# A nanobody against a DUF930 domain

The starting design is a nanobody that lies across the helices of a DUF930 domain-containing protein from Pseudomonadota and reaches a basic strand beside them.

Target: MSRRFMMAVGLGFLLAPAASAAPLEDTLAKMSPEFRAHQVCILRGLTAVRQEPALRKADRMKTSIFRPAVVEGTKLTASGGAVRAAGHWYALSFTCDLSGDWKKATSFSFVLGREIPQGDWERLGLWR

Starting nanobody: EVQLVESGGGLVQAGGSLRLSCVASGISLSDSLLAWYRQPPGNERDWVATIYETQKMYADSVKGRFTVSRDNAKNTLYLQMNSLEPEDTATYYCWDIYNNIWGQGTLVTVSS

Structure prediction before any mutation:
């Protein structure tokens, strides 16, 4: 009887995130707090924006292209950020909530903006 | 095919210098978060250095001796290692963190 709902537990060990996650946590922990906040939010944001079909291949994100991002308490607000997906850069506004030690993002929300013309990339510090 | 390839390892006397290179193909290293790790024989991988844009960070054990740098035009990450000590003996790996891709490693052996 009890053996049958047991199979759900057995599939959980197919995930091996711990071994692959340890270097990342180690790398983030070595950063200064403000720099870490930016990187934690970028890493969470790259995953979060891939929910949008246009951003499924997102591979780069910047917090401060048009305006500096602001960190207040445990919240990073990027009103002038950008995201790259499939070789195109787009303006991106986002907010990112952080854990108290700034090692993890607890939430991420964004608004996708217009494509940034390629003629503006060099001036903005964006690469191909 | 996407890969990172380290080179420049070898045998060097204590006090010597080496420069490691990590060349990317199939992806660009521009605007990515990049790191060097090392694995001493029989031990876990240890963080060495991280670079993002112009910001650089180092493990305490290598500060002042190692310098990380990036050449976006050559799609290459570098690690300059000076004043090498026997404790620096390890396989050195580059890691592109945003793309989550590791190189195969290059062995550095520092003899006393």
């Amino acid at each position: 009887m009890s053996r049958r709902f047991m199979m759900a537990v057995g599939l959980g060990f197919l995930l091996a995130p711990a071994a692959s996650a340890a270097p990342l946590e180690d790398t983030l922990a070595k950063m200064s707090p403000e720099f870490r906040a930016h990187q934690v939010c970028i890493l969470r944001g790259l995953t979060a924006v891939r929910q949008e079909p246009a951003l499924r291949k997102a591979d780069r994100m910047k917090t401060s292209i048009f305006r500096p991002a602001v960190v207040e308490g445990t919240k990073l607000t990027a009103s002038g950020g950008a995201v790259r997906a499939a070789g195109h850069w787009y303006a991106l506004s986002f907010t990112c909530d952080l854990s108290g030690d700034w090692k993890k993002a607890t939430s991420f929300s964004f608004v996708l903006g217009r494509e940034i013309p390629q003629g503006d990339w060099e001036r903005l510090g964006l690469w191909r | 095919e996407v890969q990172l390839v380290e080179s420049g390892g070898g045998l060097v006397q204590a006090g010597g210098s080496l420069r490691l290179s990590c060349v990317a193909s199939g992806i660009s290293l521009s605007d990515s978060l990049l790191a060097w790790y090392r694995q001493p024989p029989g031990n876990e991988r240890d963080w060495v250095a991280t670079i993002y844009e112009t910001q650089k960070m180092y493990a305490d054990s290598v500060k002042g001796r190692f310098t990380v740098s990036r050449d976006n035009a050559k799609n290459t990450l570098y690690l300059q290692m000076n004043s090498l000590e026997p404790e620096d003996t390890a396989t050195y790996y580059c890691w592109d963190i945003y793309n989550n891709i590791w190189g195969q490693g290059t062995l550095v052996t520092v003899s006393s």

Numbering runs sequentially along each chain, without an antibody scheme. All structures are computed, and every statement about binding is a prediction from a modeled interface.

The binder's CDR1 hydrogen-bonds through its backbone to target R60, CDR2 covers target M31 and F35, and CDR3 meets target Q39, I42, L43 and L46. Framework residues rest against target P23, T27 and K30. Each variant is compared with its parent, the best design so far.

## The three loops and the basic strand

The first variant changes D to Y at position 31, Y to F at 52, M to I at 57 and N to R at 99. Binder D31 contacts target R60, K62 and W127; Y52 and M57 share target F35; N99 grazes target D59 and R60. The variant ranks lower. R99 pairs with target D59, but the pose shifts, and CDR1 loses its salt bridge to target K62 and two backbone bonds to R60. No single mutation can be blamed.

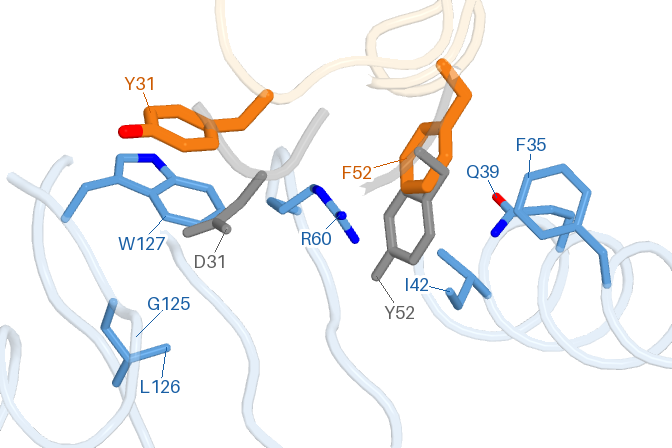
D to Y at 31 and Y to F at 52 near target F35, R60 and W127, with old side chains gray, new ones orange and target residues blue. These views use one predicted model apiece and draw its polar contacts as dashes; the text follows the consensus of the predictions, so the two can differ.

Next comes I to T at position 97, where the isoleucine brushes target L24, T27 and L43. Predicted affinity decreases sharply. Threonine retains only a faint contact with L43, and binder D31 leaves target W127. A hydroxyl probably suits this leucine-lined spot poorly.

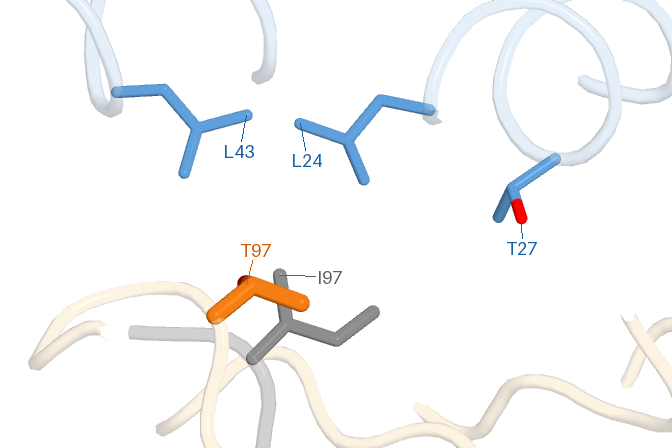
I to T at 97, with target L24, T27 and L43.

Another variant combines S to E at position 28, S to L at 32, W to V at 95 and Y to L at 98. Both serines lie by target R60, W95 covers target P23 and L24, and Y98 spans target Q39, I42, L43 and L46. The set is predicted to diminish binding. E28 gains a salt bridge to target R84, but V95 makes no lasting contact and L98 keeps only L43. Losing both aromatic rings plausibly outweighs the gain.

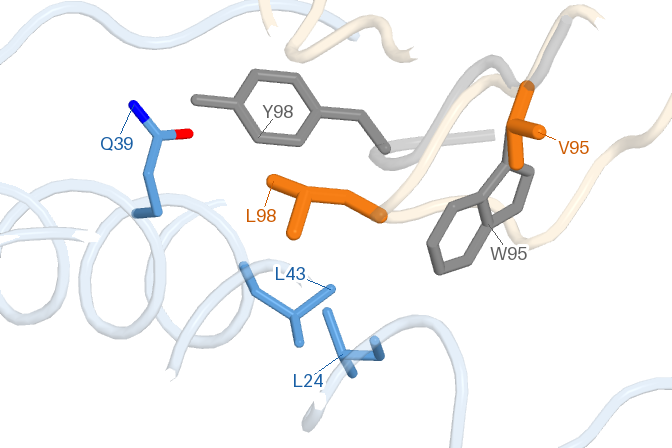
Y to L at 98 and W to V at 95 near target L24, Q39 and L43, with the old binder laid onto the new pose.

## The helix around target Q39

Y to F at position 98 removes just the hydroxyl that bonds to target Q39. This is predicted to destabilize the complex greatly. The ring still lies against target I42, L43 and L46, so the missing hydrogen bond is the likeliest cause, though binder D31 also loses its bond to target W127.

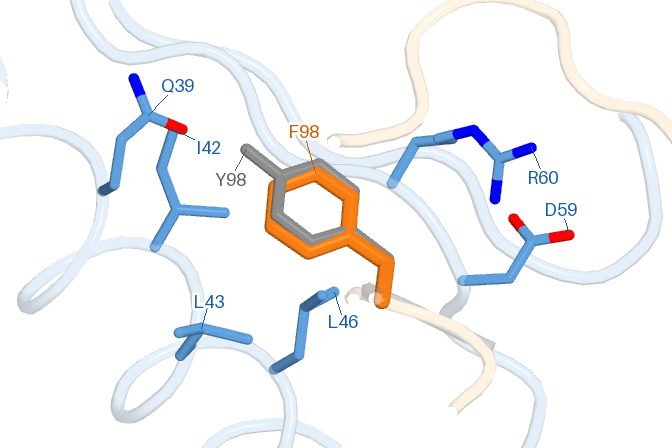
Y to F at 98, with target Q39, I42, L43 and L46.

The next set is L to F at position 33, Y to K at 52, I to V at 97 and Y to W at 98. Binder L33, Y52 and Y98 all touch target Q39, while I97 sits lightly by target L43. It ranks far lower, and its placement is too uncertain to assign contacts. Replacing three neighbors of Q39 together may leave too little to orient the binder.

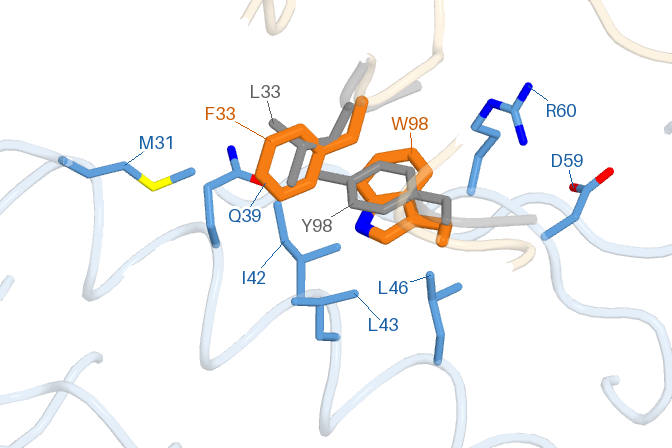
Y to W at 98 and L to F at 33 near target M31, Q39 and L43, with the variant laid onto the parent's pose.

## CDR1 and its neighbors

S to P at position 32 replaces a residue that only skims target R60. Predicted affinity decreases. Proline rests against R60, but neighboring binder D31 loses its packing there and its bond to target W127. The rigid ring may constrain the loop unfavorably.

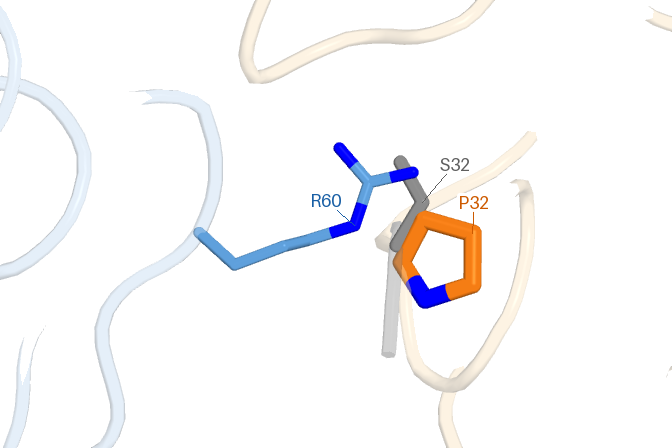
S to P at 32, with target R60.

L to I at position 33 alters the branching of a side chain lying against target M31 and Q39. This variant ranks much lower. Both contacts survive, but binder E53 loses its salt bridge to target K62, and D31 rearranges. Branching next to the backbone may disturb the surrounding loops.

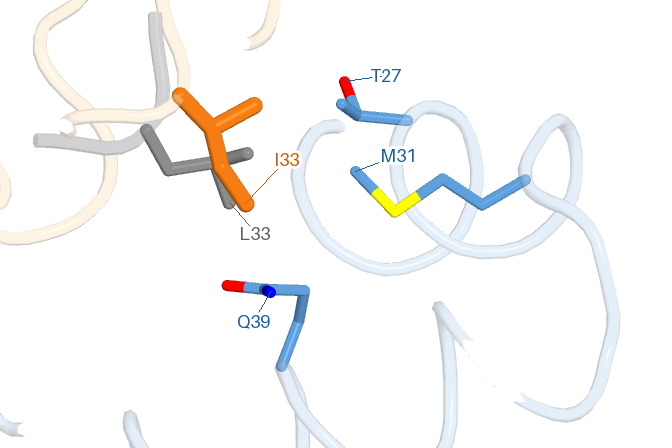
L to I at 33, with target T27, M31 and Q39.

D to G at position 31 removes a side chain that pairs with target K62 and leans on R60 and W127. The mutation is predicted to boost binding, and this variant becomes the parent. Glycine makes only glancing contacts, while binder Y98 now reaches target R60. Perhaps the extra room or backbone freedom is worth more than an exposed salt bridge.

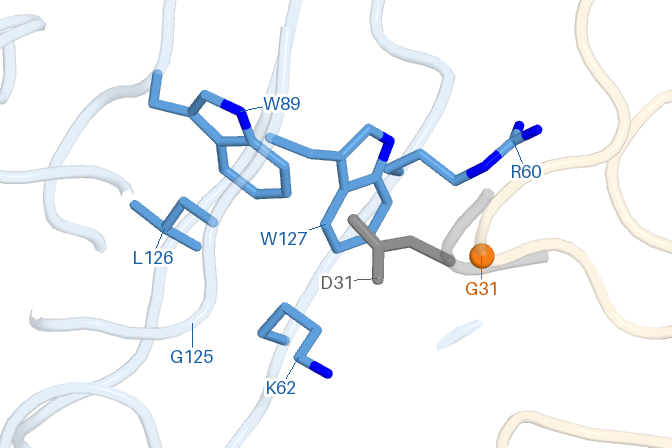
D to G at 31, with target R60, K62 and W127.

On this parent come S to D at position 30, G to D at 31, T to E at 54 and K to T at 56. Binder S30 bonds through its backbone to target R60, G31 is nearby, and the other two make no persistent contact. Predicted affinity decreases steeply. The salt bridge from position 31 to target K62 returns, but D30 and E54 add none. Losing glycine probably contributes, and the added negative charges may repel one another.

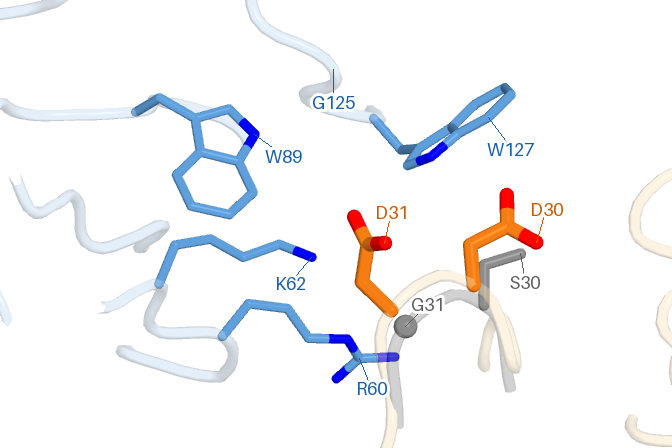
S to D at 30 and G to D at 31, with target R60, K62 and W127.

## CDR3 and the surroundings of target R60

A further variant carries L to F at position 29, G to V at 31, M to F at 57 and Y to N at 98. Binder L29 and G31 graze target R60, M57 covers target M31 and F35, and Y98 links target Q39 with R60. The combination is predicted to diminish binding severely and yields no reliable pose. Losing tyrosine and glycine are plausible causes, given the single mutations at those positions.

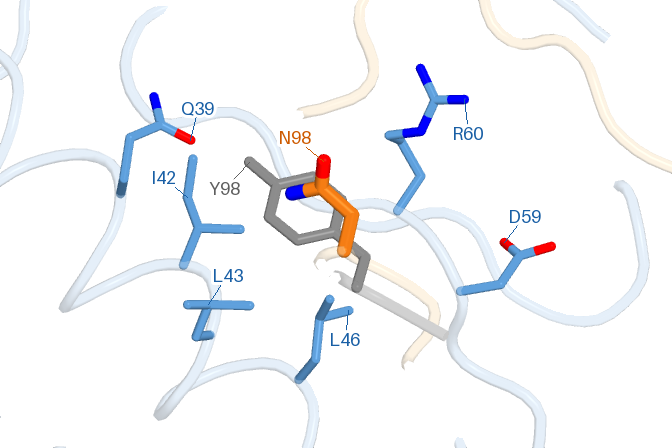
Y to N at 98, with target Q39, I42, L43, L46 and R60.

N to L at position 99 replaces an amide in slight contact with target D59 and R60. The variant ranks lower. Leucine is equally peripheral, and binder S30 gains contacts with target W127, so the contacts do not explain the decline.

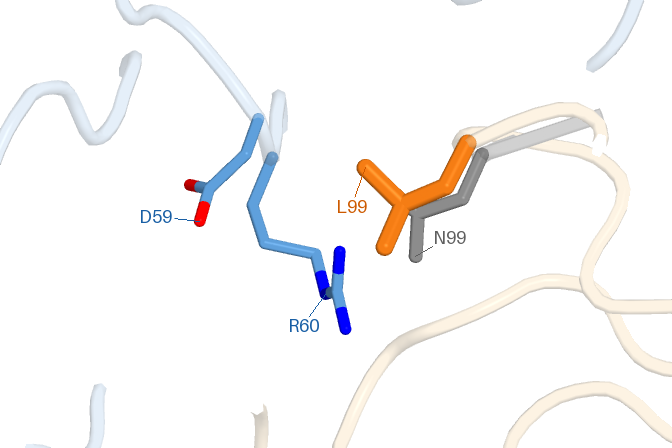
N to L at 99, with target D59 and R60.

Next are S to G at position 30, M to S at 57, Y to W at 98 and N to D at 99. Binder S30 and N99 flank target R60, M57 lies on target M31 and F35, and Y98 bonds to target Q39. Together they are predicted to destabilize the complex strongly. D99 pairs with R60, but S57 loses hold of the target, and W98 lacks both the Q39 bond and the contact with target L46. Those losses probably dominate.

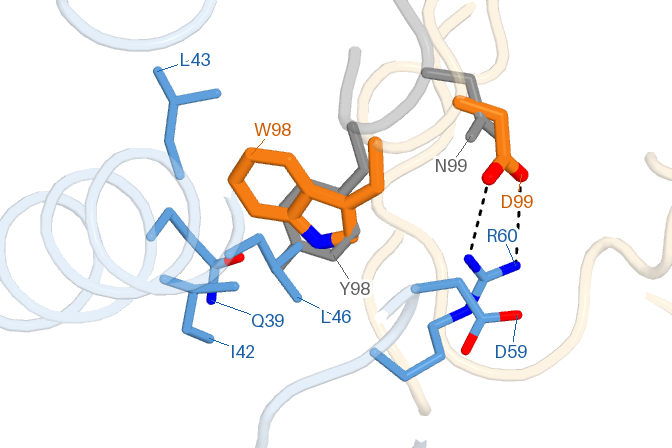
Y to W at 98 and N to D at 99, with target Q39, L46 and R60.

## The patch around target M31 and F35

L to Y at position 33 puts a polar ring where leucine meets target M31 and Q39. Predicted affinity decreases substantially. Tyrosine touches the same residues without adding a hydrogen bond, suggesting that its bulk and hydroxyl go uncompensated.

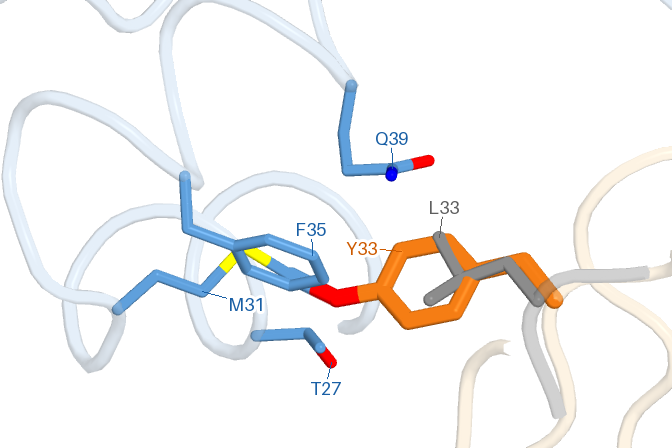
L to Y at 33, with target M31, F35 and Q39.

Then come Q to N at position 55, M to F at 57, I to V at 97 and N to L at 99. Binder Q55 and M57 touch target F35, I97 meets target L43, and N99 skims target D59. This set is predicted to stabilize the complex and becomes the parent.

The pose shifts. F57 spans target K30, M31 and F35, while N55 and V97 keep the old contacts and L99 settles against D59. Binder W47 and T50 newly engage target T27, although L33 loosens from target M31 and W102 leaves target P23. Broader coverage of the helix may explain the gain, but the credit belongs to the set: L99 alone ranks lower on the earlier parent.

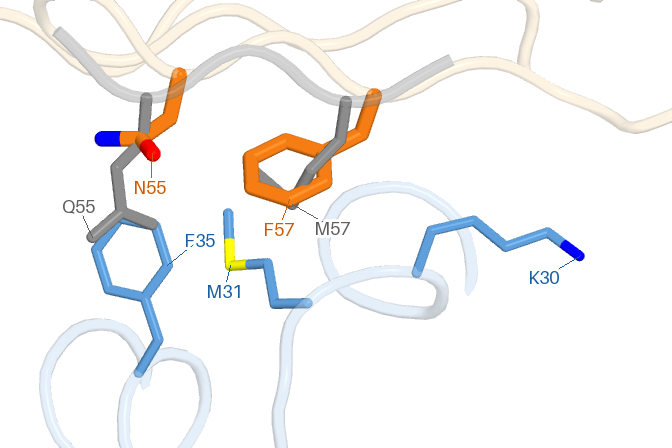
M to F at 57 and Q to N at 55, with target K30, M31 and F35.

L to F at position 33 enlarges a residue now only lightly touching target L28, M31, Q39 and L43. It ranks lower. The ring presses against target T27, L28, M31 and Q39, so contact is not lacking. As with isoleucine and tyrosine, the shape may fit less well than leucine's.

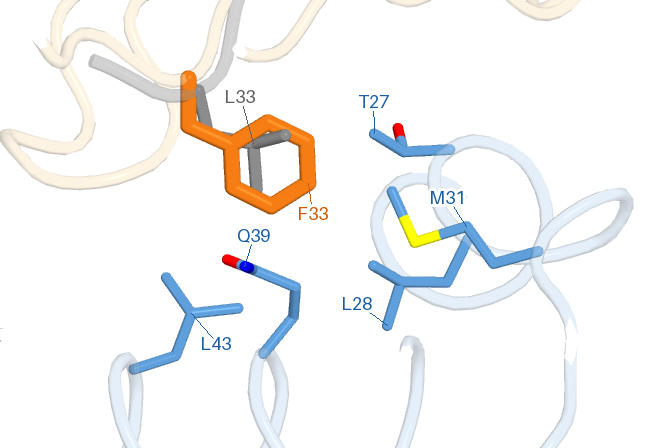
L to F at 33, with target T27, L28, M31 and Q39.

Y to R at position 52 replaces the ring lying on target F35 and Q39. The change is predicted to diminish binding. Arginine keeps only F35, and binder Y98 loses target R60. A flexible cation probably covers this surface less well, particularly near target K62.

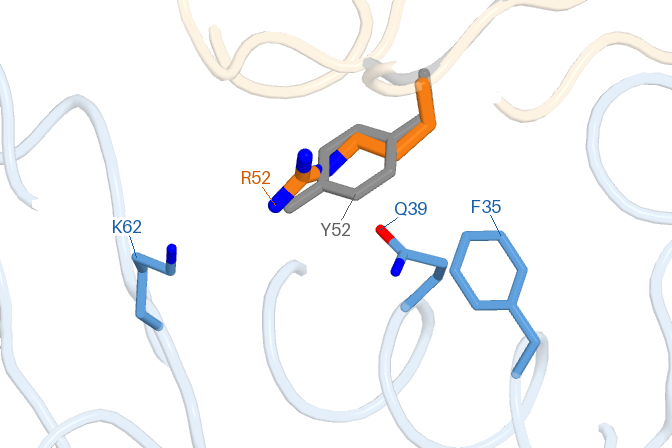
Y to R at 52, with target F35, Q39 and K62.

## The CDR1 edge of the strand

S to E at position 32 places an acid where serine just reaches target R60. This variant ranks far lower. A salt bridge to R60 forms, but binder Y98 loses a backbone bond to target R50, and L99 leaves target D59. As with proline, added contact here seems to cost interactions nearby.

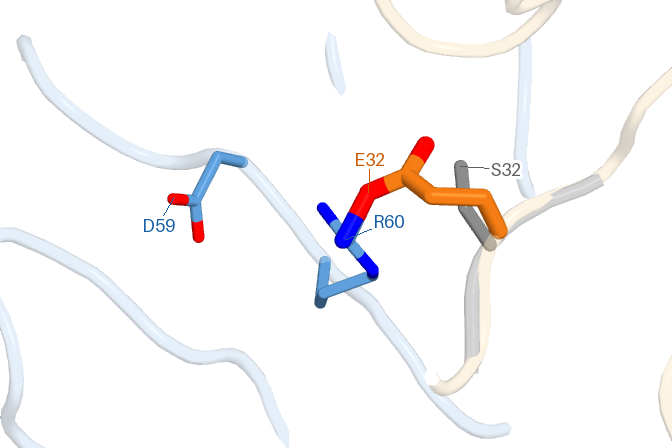
S to E at 32, with target D59 and R60.

## What the target wants

The best design carries D to G at position 31, Q to N at 55, M to F at 57, I to V at 97 and N to L at 99. It ranks far higher than the start, and its interface is predicted with confidence.

Final nanobody: EVQLVESGGGLVQAGGSLRLSCVASGISLSGSLLAWYRQPPGNERDWVATIYETNKFYADSVKGRFTVSRDNAKNTLYLQMNSLEPEDTATYYCWDVYLNIWGQGTLVTVSS

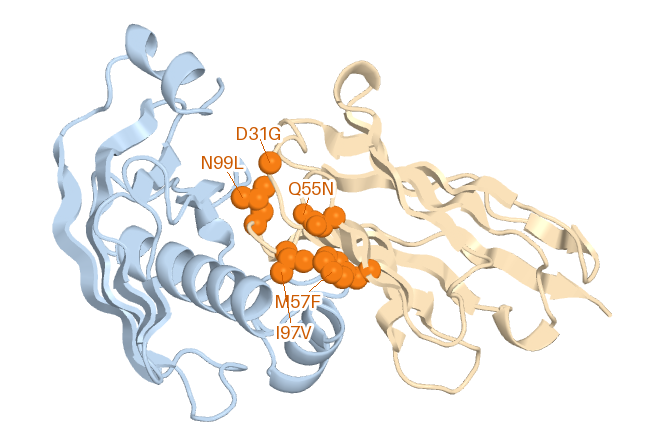
The final complex, with the target pale blue, the binder pale orange and side chains that differ from the start as orange spheres.

The predictions favor tyrosine at binder position 98, with its ring on target I42, L43 and L46 and its hydroxyl bonded to Q39. They also favor tyrosine at 52 over target F35, leucine at 33 and a nonpolar residue at 97. Phenylalanine at 57 and leucine at 99 are supported only as part of a combination. Binder Y37, W47, T50 and W95 cover the target helix from P23 to K30, while binder E53 and D60 pair with target K62 and K30, respectively.

Beside target R60, the predictions favor a compact CDR1, with glycine at 31, serine at 32 and backbone hydrogen bonds from 28 and 30. They argue against bulkier residues at 32, rings or isoleucine at 33, and adding charge merely to make a salt bridge.